Mutating a nanobody against a bacterial isochorismatase

The starting design is a nanobody modelled against an acidic patch of a bacterial isochorismatase from the enterobactin siderophore pathway. All structures and binding effects here are predictions, not measurements, and may be mistaken.

Target sequence: MSEIPGTKEELRALIAEKLEIDPGEIADDDDLIEWGLNSVTTMGLAGRWRRAGLDVDAKTLVRNVTVNGWWALLAAA

Starting nanobody: QVQLQESGGGLVQAGGSLRLSCAASGNLFGLFSMGWYRQAPGKEREFVASIRWRGRTNYADSVKGRFTISRDNAKNTVYLQMNSLKPEDTAVYYCAVRRRLPYLGGSLKKYWGQGTQVTVSS

Predicted complex (target, then binder):
């Protein structure tokens, strides 16, 4: 079972969980790579979301590695 | 190893102000952020405020507009100016820093201070 975030706040919480930080610590336009988000985690999330039926891939996710950038992609799918 | 020295806690009446300080020393290579957390009796430790190496700040919603975080880079010291204090701000306040480790792919490691008590009476 995979869960696709339904709100930006759910996406922020998921990212914060992967980074082992408090969601309040990251701003919507923070570069998540600077926070330590790596390609393995990104590929894992992309795969999870694709298996849940979302048309998103890891290449798309690495272009705008911010909460805002990822939410725009998830909301448009 | 990173050492953190907090100061500035104490007892203050509601509506009052306090200024916390935290001086960082030791191995500060790769310093990414400095910040404050707090833990009230019977509650989990919660984020209060942080300031990143490049100066960007973030605050918990419960303290926005009342607390201000700042940093003196020359002294590796972070400050938390707390205004309009309320009894619910009563807690042990902990300083924390994050360093980017050059090993292990640039992972961030958090270091904690000993904490300083802030008590806000009605």
């Amino acid at each position: 079972m995979s869960e696709i975030p339904g709100t930006k706040e759910e996406l922020r919480a998921l990212i914060a969980e992967k980074l082992e930080i408090d969601p309040g610590e990251i701003a919507d336009d923070d570069d998540l790579i600077e926070w330590g988000l790596n390609s393995v985690t990104t590929m894992g999330l992309a795969g999870r979301w694709r298996r849940a039926g979302l048309d998103v891939d890891a290449k798309t996710l690495v272009r705008n590695v911010t909460v805002n950038g990822w939410w725009a992609l998830l909301a448009a799918a | 190893q990173v050492q953190l020295q907090e100061s500035g806690g104490g007892l203050v009446q509601a509506g009052g102000s306090l200024r916390l300080s935290c001086a960082a020393s030791g191995n500060l290579f790769g310093l990414f952020s400095m910040g404050w957390y707090r833990q009230a009796p019977g509650k989990e430790r919660e984020f209060v405020a942080s300031i990143r190496w490049r100066g960007r700040t973030n605050y918990a919603d419960s303290v926005k507009g009342r607390f201000t975080i700042s940093r003196d880079n020359a002294k590796n010291t972070v400050y938390l100016q707390m205004n309009s204090l309320k009894p619910e701000d009563t807690a042990v306040y902990y300083c924390a820093v994050r360093r980017r480790l050059p090993y292990l792919g640039g992972s961030l490691k958090k270091y904690w201070g000993q904490g300083t008590q802030v008590t806000v009476s009605s």

Residues are numbered sequentially along each chain, not by an antibody scheme. The nanobody's framework residues Tyr37 and Phe47 meet target Glu25, with Phe47 also covering target Asp22 and Gly24. Arginines in its CDR2 and CDR3 loops pair with target Glu25, Asp29, Asp30 and Glu34, while side chains from all three binding loops gather around target Trp35. This design is the first running best, and every mutation is made in the nanobody.

1. What follows from changing glycine 106 to proline, at a CDR3 position with no stable target contact? The mutation is predicted to be harmless. Proline rests against target Gly36, but the contact brings no clear advantage, and the running best stays as it is.

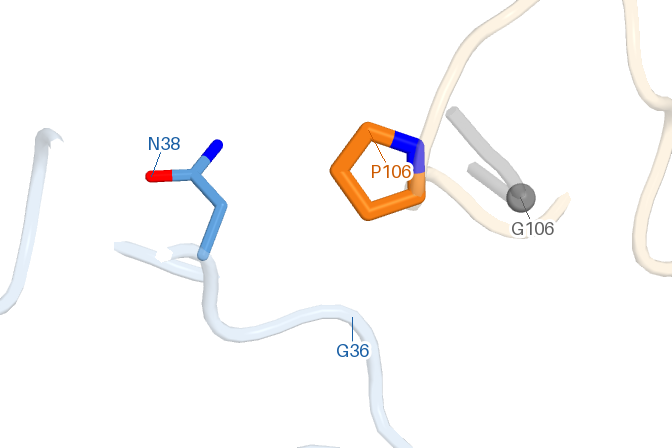
Glycine 106 to proline near target Gly36 and Asn38, with the old residue gray, the new one orange and the target blue. Throughout, dashed lines are the polar contacts of just the one model drawn; some don't hold up in repeat predictions, and the text doesn't count them.

2. In CDR2, Arg52 forms a salt bridge with target Asp30 and leans on target Trp35, while Asn58 hydrogen-bonds to the backbone of target Glu25. How do arginine 52 to threonine and asparagine 58 to glutamine fare? The modelled interface deteriorates, and no reliable pose emerges. Losing a charge pair is a plausible cause, though the two effects cannot be separated.

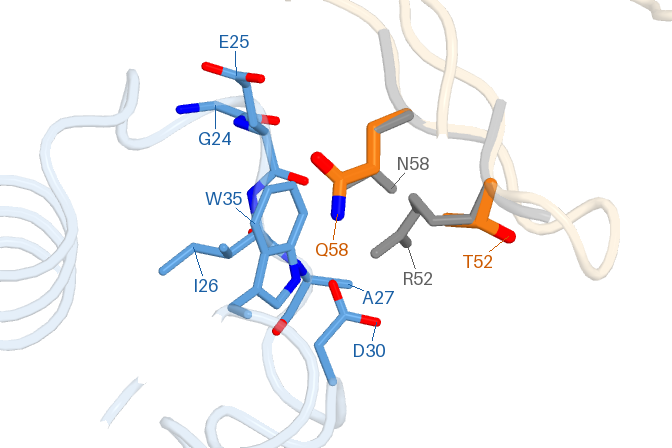
Arginine 52 to threonine and asparagine 58 to glutamine, overlaid on the earlier pose near target Glu25, Asp30 and Trp35.

3. Arg56 in CDR2 pairs with target Asp29 and Asp30, and Arg98 in CDR3 pairs with target Glu25 and touches target Trp35. What about arginine 56 to lysine with arginine 98 to tyrosine? The modelled interface holds level, and neither is kept. Lysine preserves both salt bridges, while tyrosine lies against target Ile21 and Glu25 and hydrogen-bonds to the backbone of target Asp22. Nanobody Ser50 also gains a hydrogen bond to target Glu25, so new contacts may offset the lost charge.

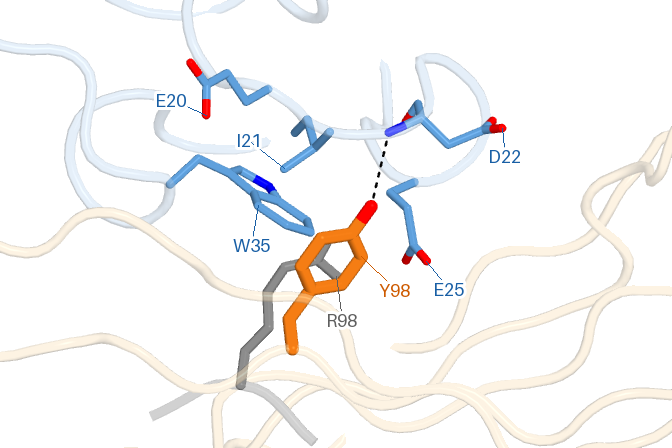
Arginine 98 to tyrosine among target Ile21, Asp22, Glu25 and Trp35.

4. Phe32 in CDR1 rests on target Glu34 and Trp35, Arg54 in CDR2 pairs with that glutamate, and Arg56 pairs with target Asp29 and Asp30. What comes of phenylalanine 32 to glutamine, arginine 54 to glutamine and arginine 56 to tyrosine? The set is predicted to be harmful, leaving the nanobody's placement uncertain. Removing a ring and two positive charges probably suits this acidic patch poorly.

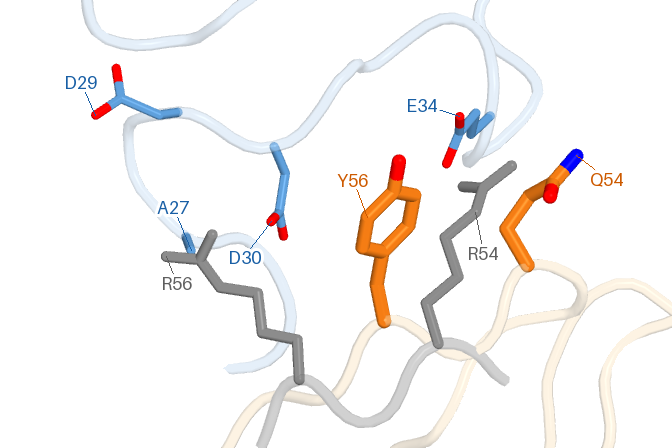
Arginine 54 to glutamine and arginine 56 to tyrosine near target Asp29, Asp30 and Glu34.

5. What does phenylalanine 32 to methionine do alone, replacing the ring that lies on target Glu34 and Trp35? The modelled interface deteriorates. There is no dependable pose to inspect, but a flexible chain may cover the tryptophan less well than a flat aromatic ring.

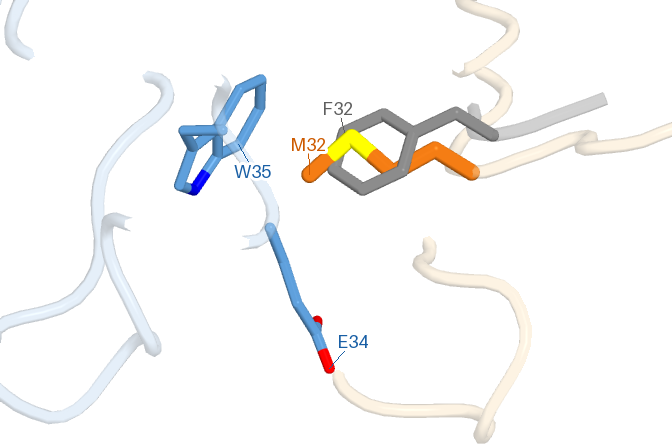
Phenylalanine 32 to methionine beside target Glu34 and Trp35.

6. With Phe32 against target Glu34 and Trp35, and Asn58 bonded to the backbone of target Glu25, how do phenylalanine 32 to tryptophan and asparagine 58 to lysine compare? They are predicted to be harmless, and are not carried forward. Trp32 keeps only the contact with target Glu34. Lys58 lies along target Glu25 and Ala27 and hydrogen-bonds to the backbone of target Ile26, while nanobody Arg54 loses its salt bridge. Gains and losses seem to cancel.

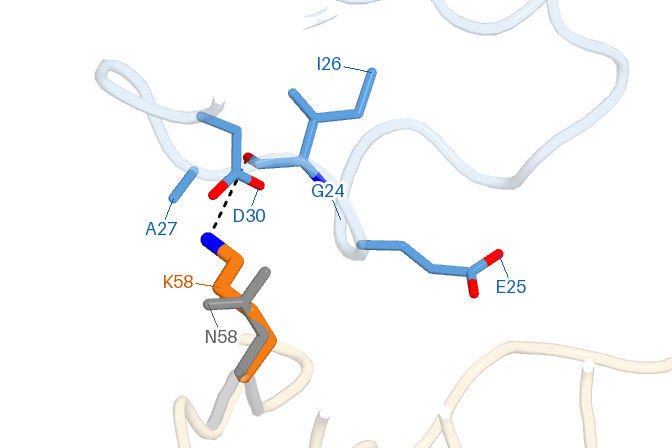
Asparagine 58 to lysine beside target Glu25, Ile26 and Ala27.

7. Arg98 pairs with target Glu25, and both it and its CDR3 partner Leu108 touch target Trp35. What happens with arginine 98 to asparagine and leucine 108 to isoleucine? The pair is predicted to be harmful, and the pose becomes doubtful. Short, neutral asparagine cannot make the salt bridge, and isoleucine's different branching may fit the tryptophan less well.

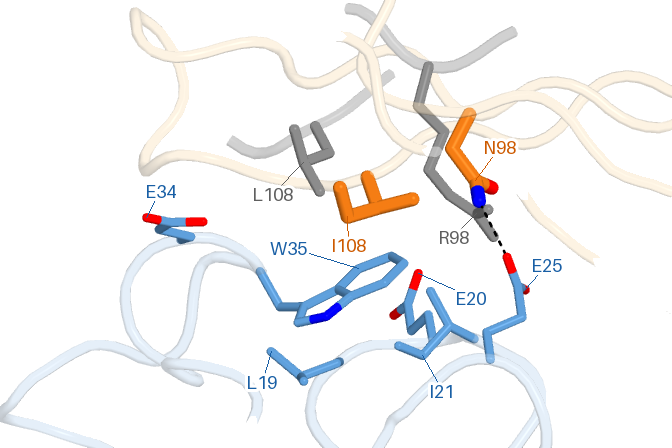
Arginine 98 to asparagine and leucine 108 to isoleucine near target Glu25, Glu34 and Trp35.

8. Arg100 in CDR3 hydrogen-bonds to the backbone of target Glu34, and Phe32 covers target Glu34 and Trp35. Where does phenylalanine 32 to methionine with arginine 100 to threonine lead? The modelled interface deteriorates, with no trustworthy placement. Methionine is already unfavorable alone, so this shows only that threonine fails to rescue it.

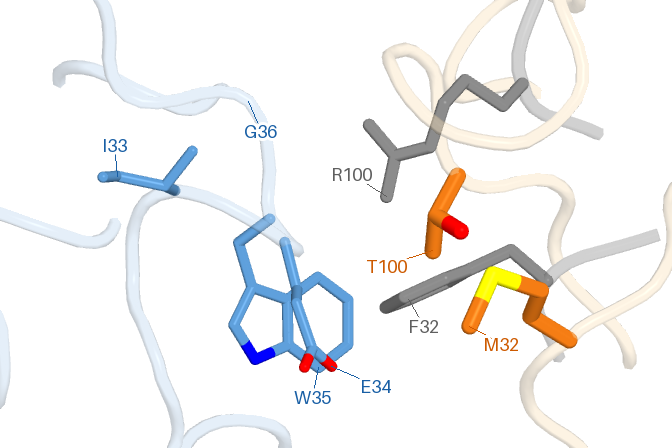
Phenylalanine 32 to methionine and arginine 100 to threonine near target Glu34 and Trp35.

9. Arg54 pairs with target Glu34, while Asn58 and Arg98 hold the backbone and side chain of target Glu25. What is the effect of arginine 54 to tyrosine, asparagine 58 to tyrosine and arginine 98 to asparagine? Together they are predicted to be harmful. The new contacts cannot be read reliably, but giving up two salt bridges is a likely cost.

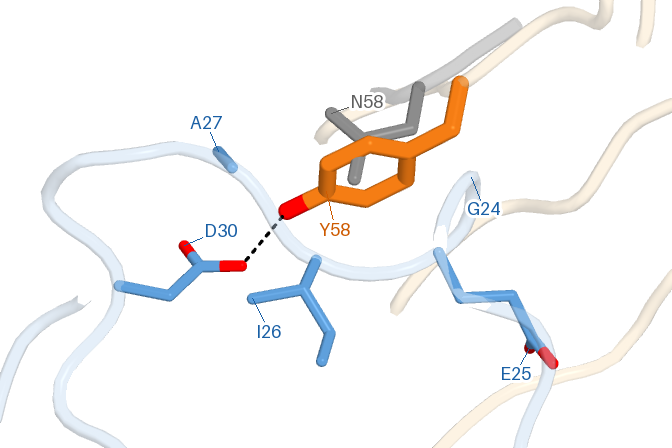
Asparagine 58 to tyrosine near target Glu25, Ile26 and Ala27.

10. How do arginine 56 to histidine and leucine 108 to glutamine fare, given that Arg56 pairs with target Asp29 and Asp30 and Leu108 touches target Trp35? The modelled interface deteriorates, and its geometry is unsettled. Histidine is shorter and mostly uncharged, and glutamine is polar, so either may be a poorer partner.

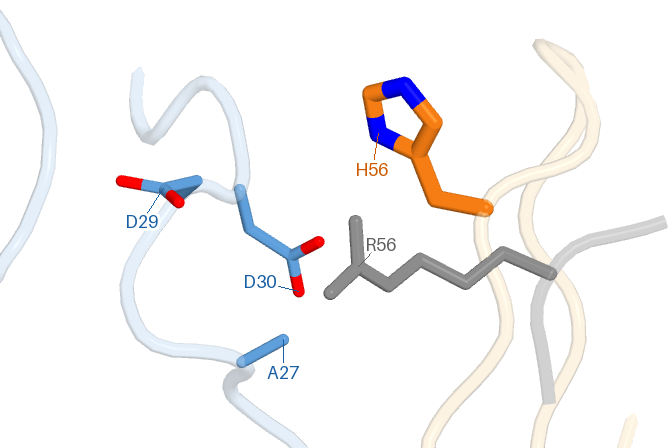
Arginine 56 to histidine near target Ala27, Asp29 and Asp30.

11. Phe32 lies on target Glu34 and Trp35, Asn58 bonds to the backbone of target Glu25, and Lys110 in CDR3 only grazes that residue. What about phenylalanine 32 to tyrosine, asparagine 58 to phenylalanine and lysine 110 to arginine? The modelled interface improves greatly, and this variant becomes the running best. Phe58 sits on target Ala27, Arg110 forms a salt bridge with target Glu25, and Tyr32 makes only light contact. Nanobody Arg100 gains a salt bridge and Leu108 a backbone hydrogen bond, both with target Glu34, while Arg52 trades target Trp35 for the backbone of target Glu25. Nanobody Arg54 and Arg56 release target Glu34 and Asp30, respectively. The benefit may come from this broad resettling, and no single mutation can be credited.

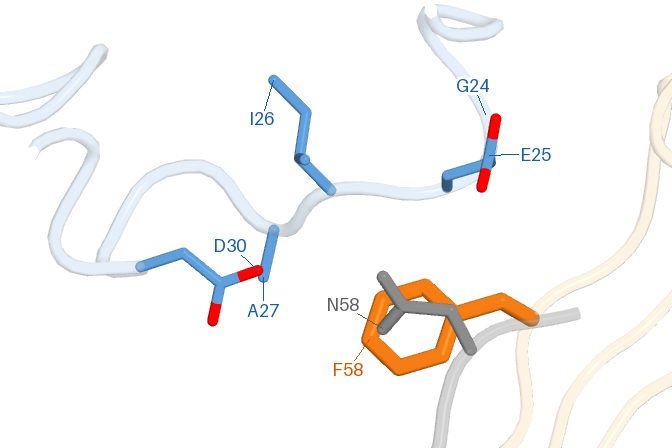
Asparagine 58 to phenylalanine near target Glu25, Ile26 and Ala27.

12. Tyr32 now brushes target Asp30, Glu34 and Trp35, Phe58 sits on target Ala27, and Leu108 fits against target Glu34 and Trp35. What follows from tyrosine 32 to arginine, phenylalanine 58 to tyrosine and leucine 108 to valine? They are predicted to be very harmful, and no convincing pose remains. The lost ring, added hydroxyl or shortened side chain could each disturb the packing.

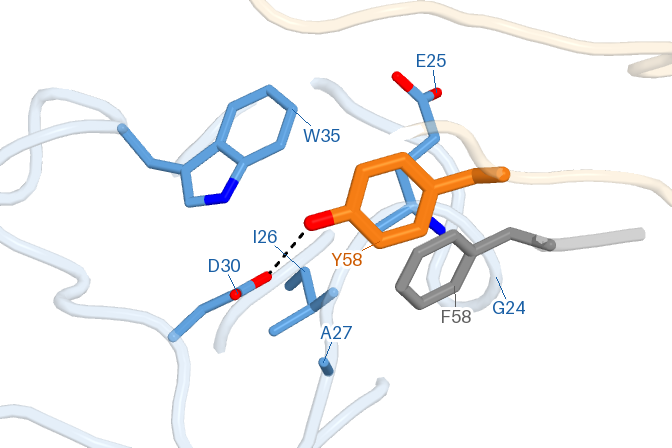
Phenylalanine 58 to tyrosine near target Ile26, Ala27 and Asp30.

13. Does lysine 109 to glutamine matter, at a CDR3 position without a lasting target contact? It is predicted to be helpful and joins the running best. Glutamine makes no steady contact either, but nanobody Tyr32, Phe58 and Arg100 settle against target Trp35, Ile26 and Glu34, respectively. The effect appears indirect, perhaps through the shape of the loop.

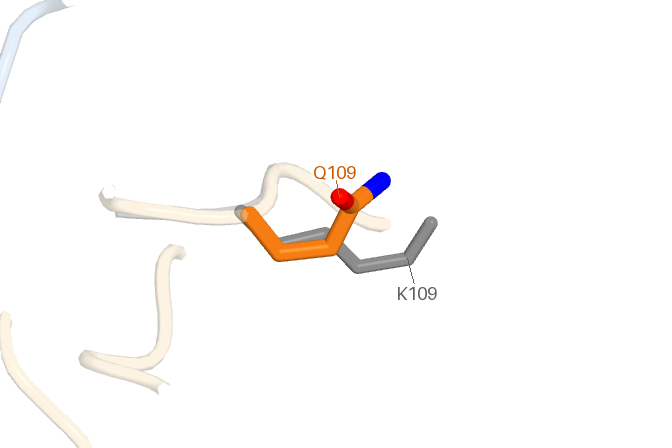
Lysine 109 to glutamine, with no target residue near enough to draw.

14. Phe58 covers target Ile26 and Ala27, and Arg98 still engages target Glu25 and Trp35. What happens with phenylalanine 58 to asparagine and arginine 98 to phenylalanine? The modelled interface deteriorates sharply, and the nanobody cannot be placed with assurance. Losing nonpolar packing and a salt bridge at once is the probable reason.

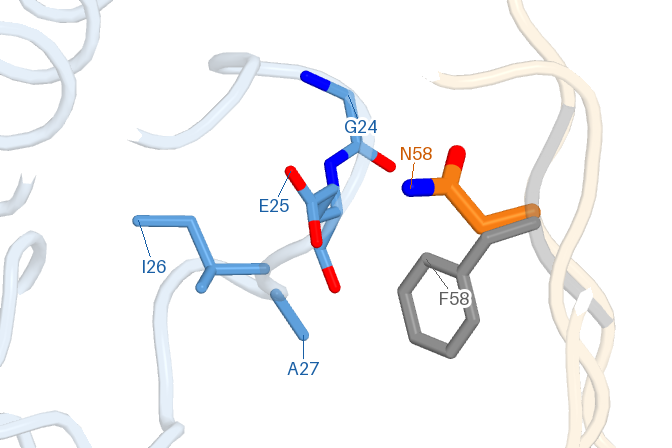
Phenylalanine 58 to asparagine, overlaid on the earlier pose near target Glu25, Ile26 and Ala27.

15. Tyr32 touches target Trp35, Phe58 covers target Ile26 and Ala27, and Leu108 meets target Glu34 and Trp35. How do tyrosine 32 to phenylalanine, phenylalanine 58 to leucine and leucine 108 to tyrosine compare? The combination is predicted to be very harmful and yields no reliable pose. All three replacements offer nonpolar surface, which suggests that shape matters too, or perhaps the hydroxyl of Tyr32.

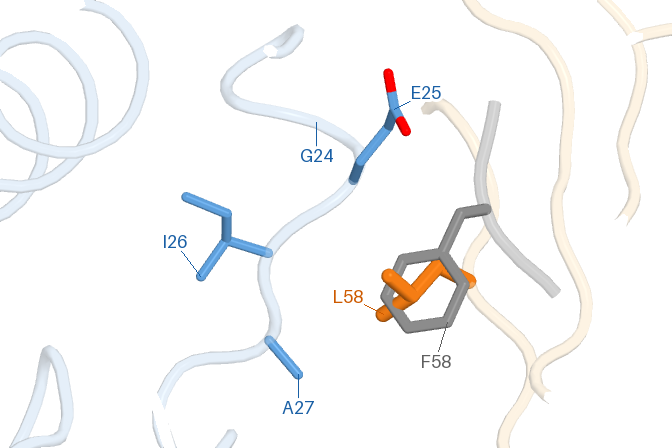
Phenylalanine 58 to leucine near target Glu25, Ile26 and Ala27.

16. What does arginine 56 to lysine do alone, now that Arg56 pairs only with target Asp29? The modelled interface deteriorates severely, leaving the pose unresolved. Lysine is tolerated in variant 3, on the starting design and alongside Tyr98, so context matters. The present arrangement may depend on arginine's longer reach or broader hydrogen-bonding tip.

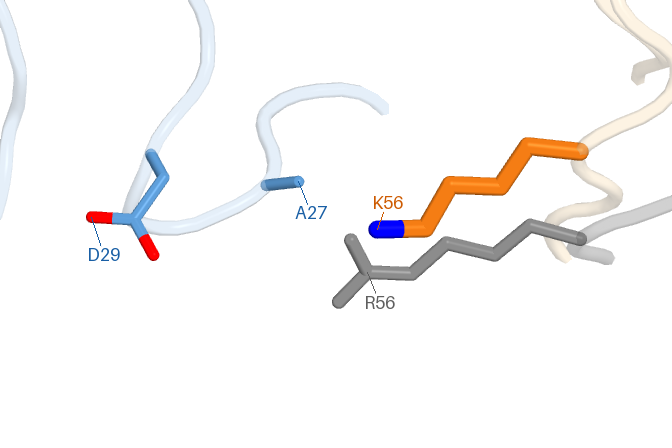
Arginine 56 to lysine near target Ala27 and Asp29.

17. Arg56 and Arg98 pair with target Asp29 and Glu25, respectively, and Gly106 skims target Glu34. What comes of arginine 56 to asparagine, arginine 98 to isoleucine and glycine 106 to aspartate? They are predicted to be strongly harmful, with no credible placement. Removing two positive charges and adding a negative one probably works against the acidic surface.

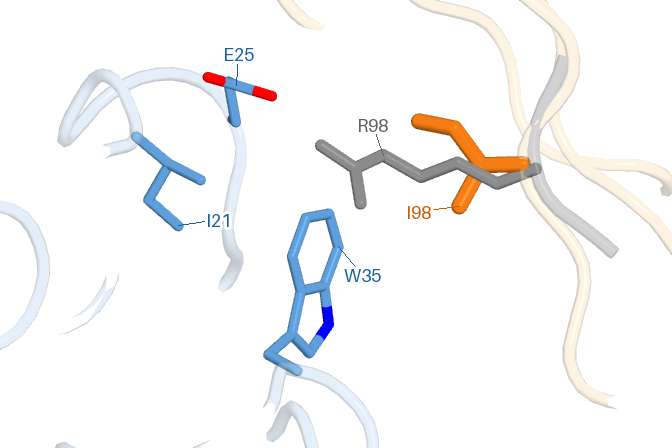
Arginine 98 to isoleucine, overlaid on the earlier pose near target Ile21, Glu25 and Trp35.

18. In CDR3, Arg99 has no stable target contact, and Gly106 just reaches target Glu34. What about arginine 99 to leucine with glycine 106 to proline? The modelled interface improves, and both mutations enter the running best. Pro106 nestles against target Ile33, Leu99 has no steady partner, and nanobody Arg100 loses its packing against target Glu34 but keeps the salt bridge. Proline may add nonpolar contact and stiffen the loop, but it makes no clear difference in variant 1, so Leu99 or the altered background may contribute.

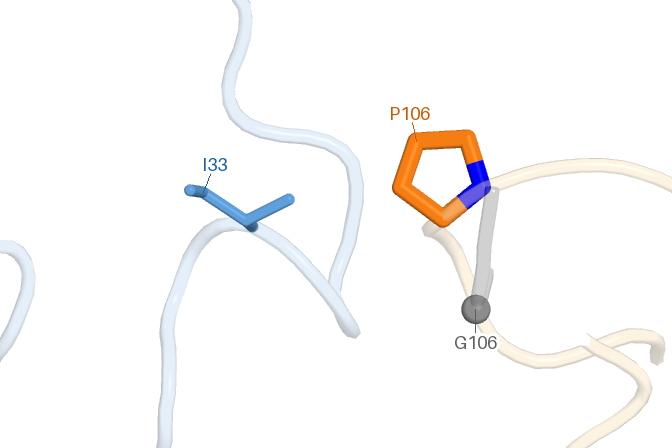
Glycine 106 to proline beside target Ile33.

19. How does proline 106 to tryptophan fare, replacing the ring that rests on target Ile33? It is predicted to be harmful and is not kept. Tryptophan loses that contact and only brushes target Glu34, although nanobody Arg100 regains its packing there. Added bulk seems a poor substitute for proline's compact fit or rigidity.

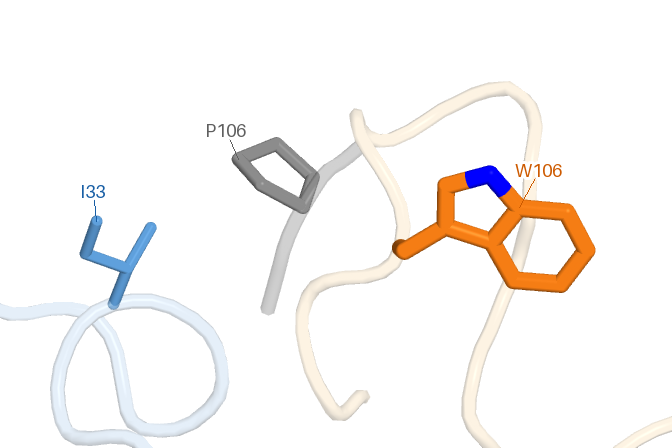
Proline 106 to tryptophan beside target Ile33.

The best design overall is variant 18, whose modelled interface is far better than the starting one and is predicted with confidence. It carries Tyr32, Phe58, Leu99, Pro106, Gln109 and Arg110.

Final nanobody: QVQLQESGGGLVQAGGSLRLSCAASGNLFGLYSMGWYRQAPGKEREFVASIRWRGRTFYADSVKGRFTISRDNAKNTVYLQMNSLKPEDTAVYYCAVRLRLPYLGPSLQRYWGQGTQVTVSS

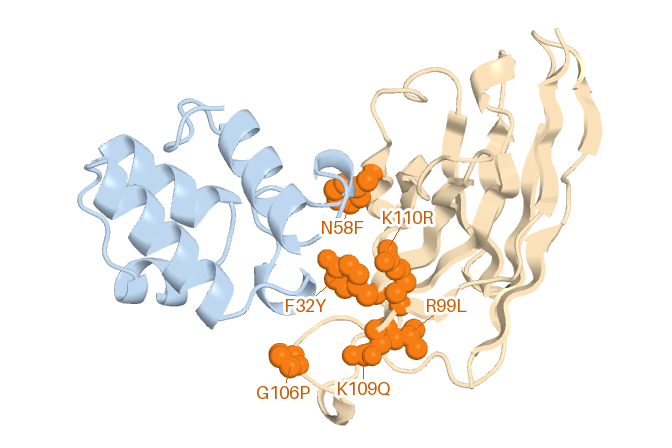
The whole final complex, with the target pale blue, the nanobody pale orange and side chains that differ from the start as orange spheres.

The predictions favor a binder that meets this target's acids with arginines: Arg52 for target Asp30, Arg56 for target Asp29, Arg98 for target Glu25 and Arg100 for target Glu34. Framework Tyr37 and Phe47 also hold target Glu25, though no variant tests them.

Around these charges, the predictions favor closely fitted packing. Position 32 suits an aromatic ring, with Tyr32 lying on target Trp35 and hydrogen-bonding to target Asp30. Phe58 covers target Glu25 to Ala27, Pro106 meets target Ile33, and Leu108 fits against target Glu34 and Trp35. Several of these preferences rest on combined mutations, whereas Gln109 is predicted to help by itself despite having no steady contact.

The changes to avoid, as modelled, are stripping several interface arginines, putting a nonaromatic residue at 32 and placing bulky tryptophan at 106. Every variant that replaces Leu108 also fares worse, though always alongside other mutations. Even a swap that keeps the charge, such as lysine at 56, can be tolerated in one design and very costly in another.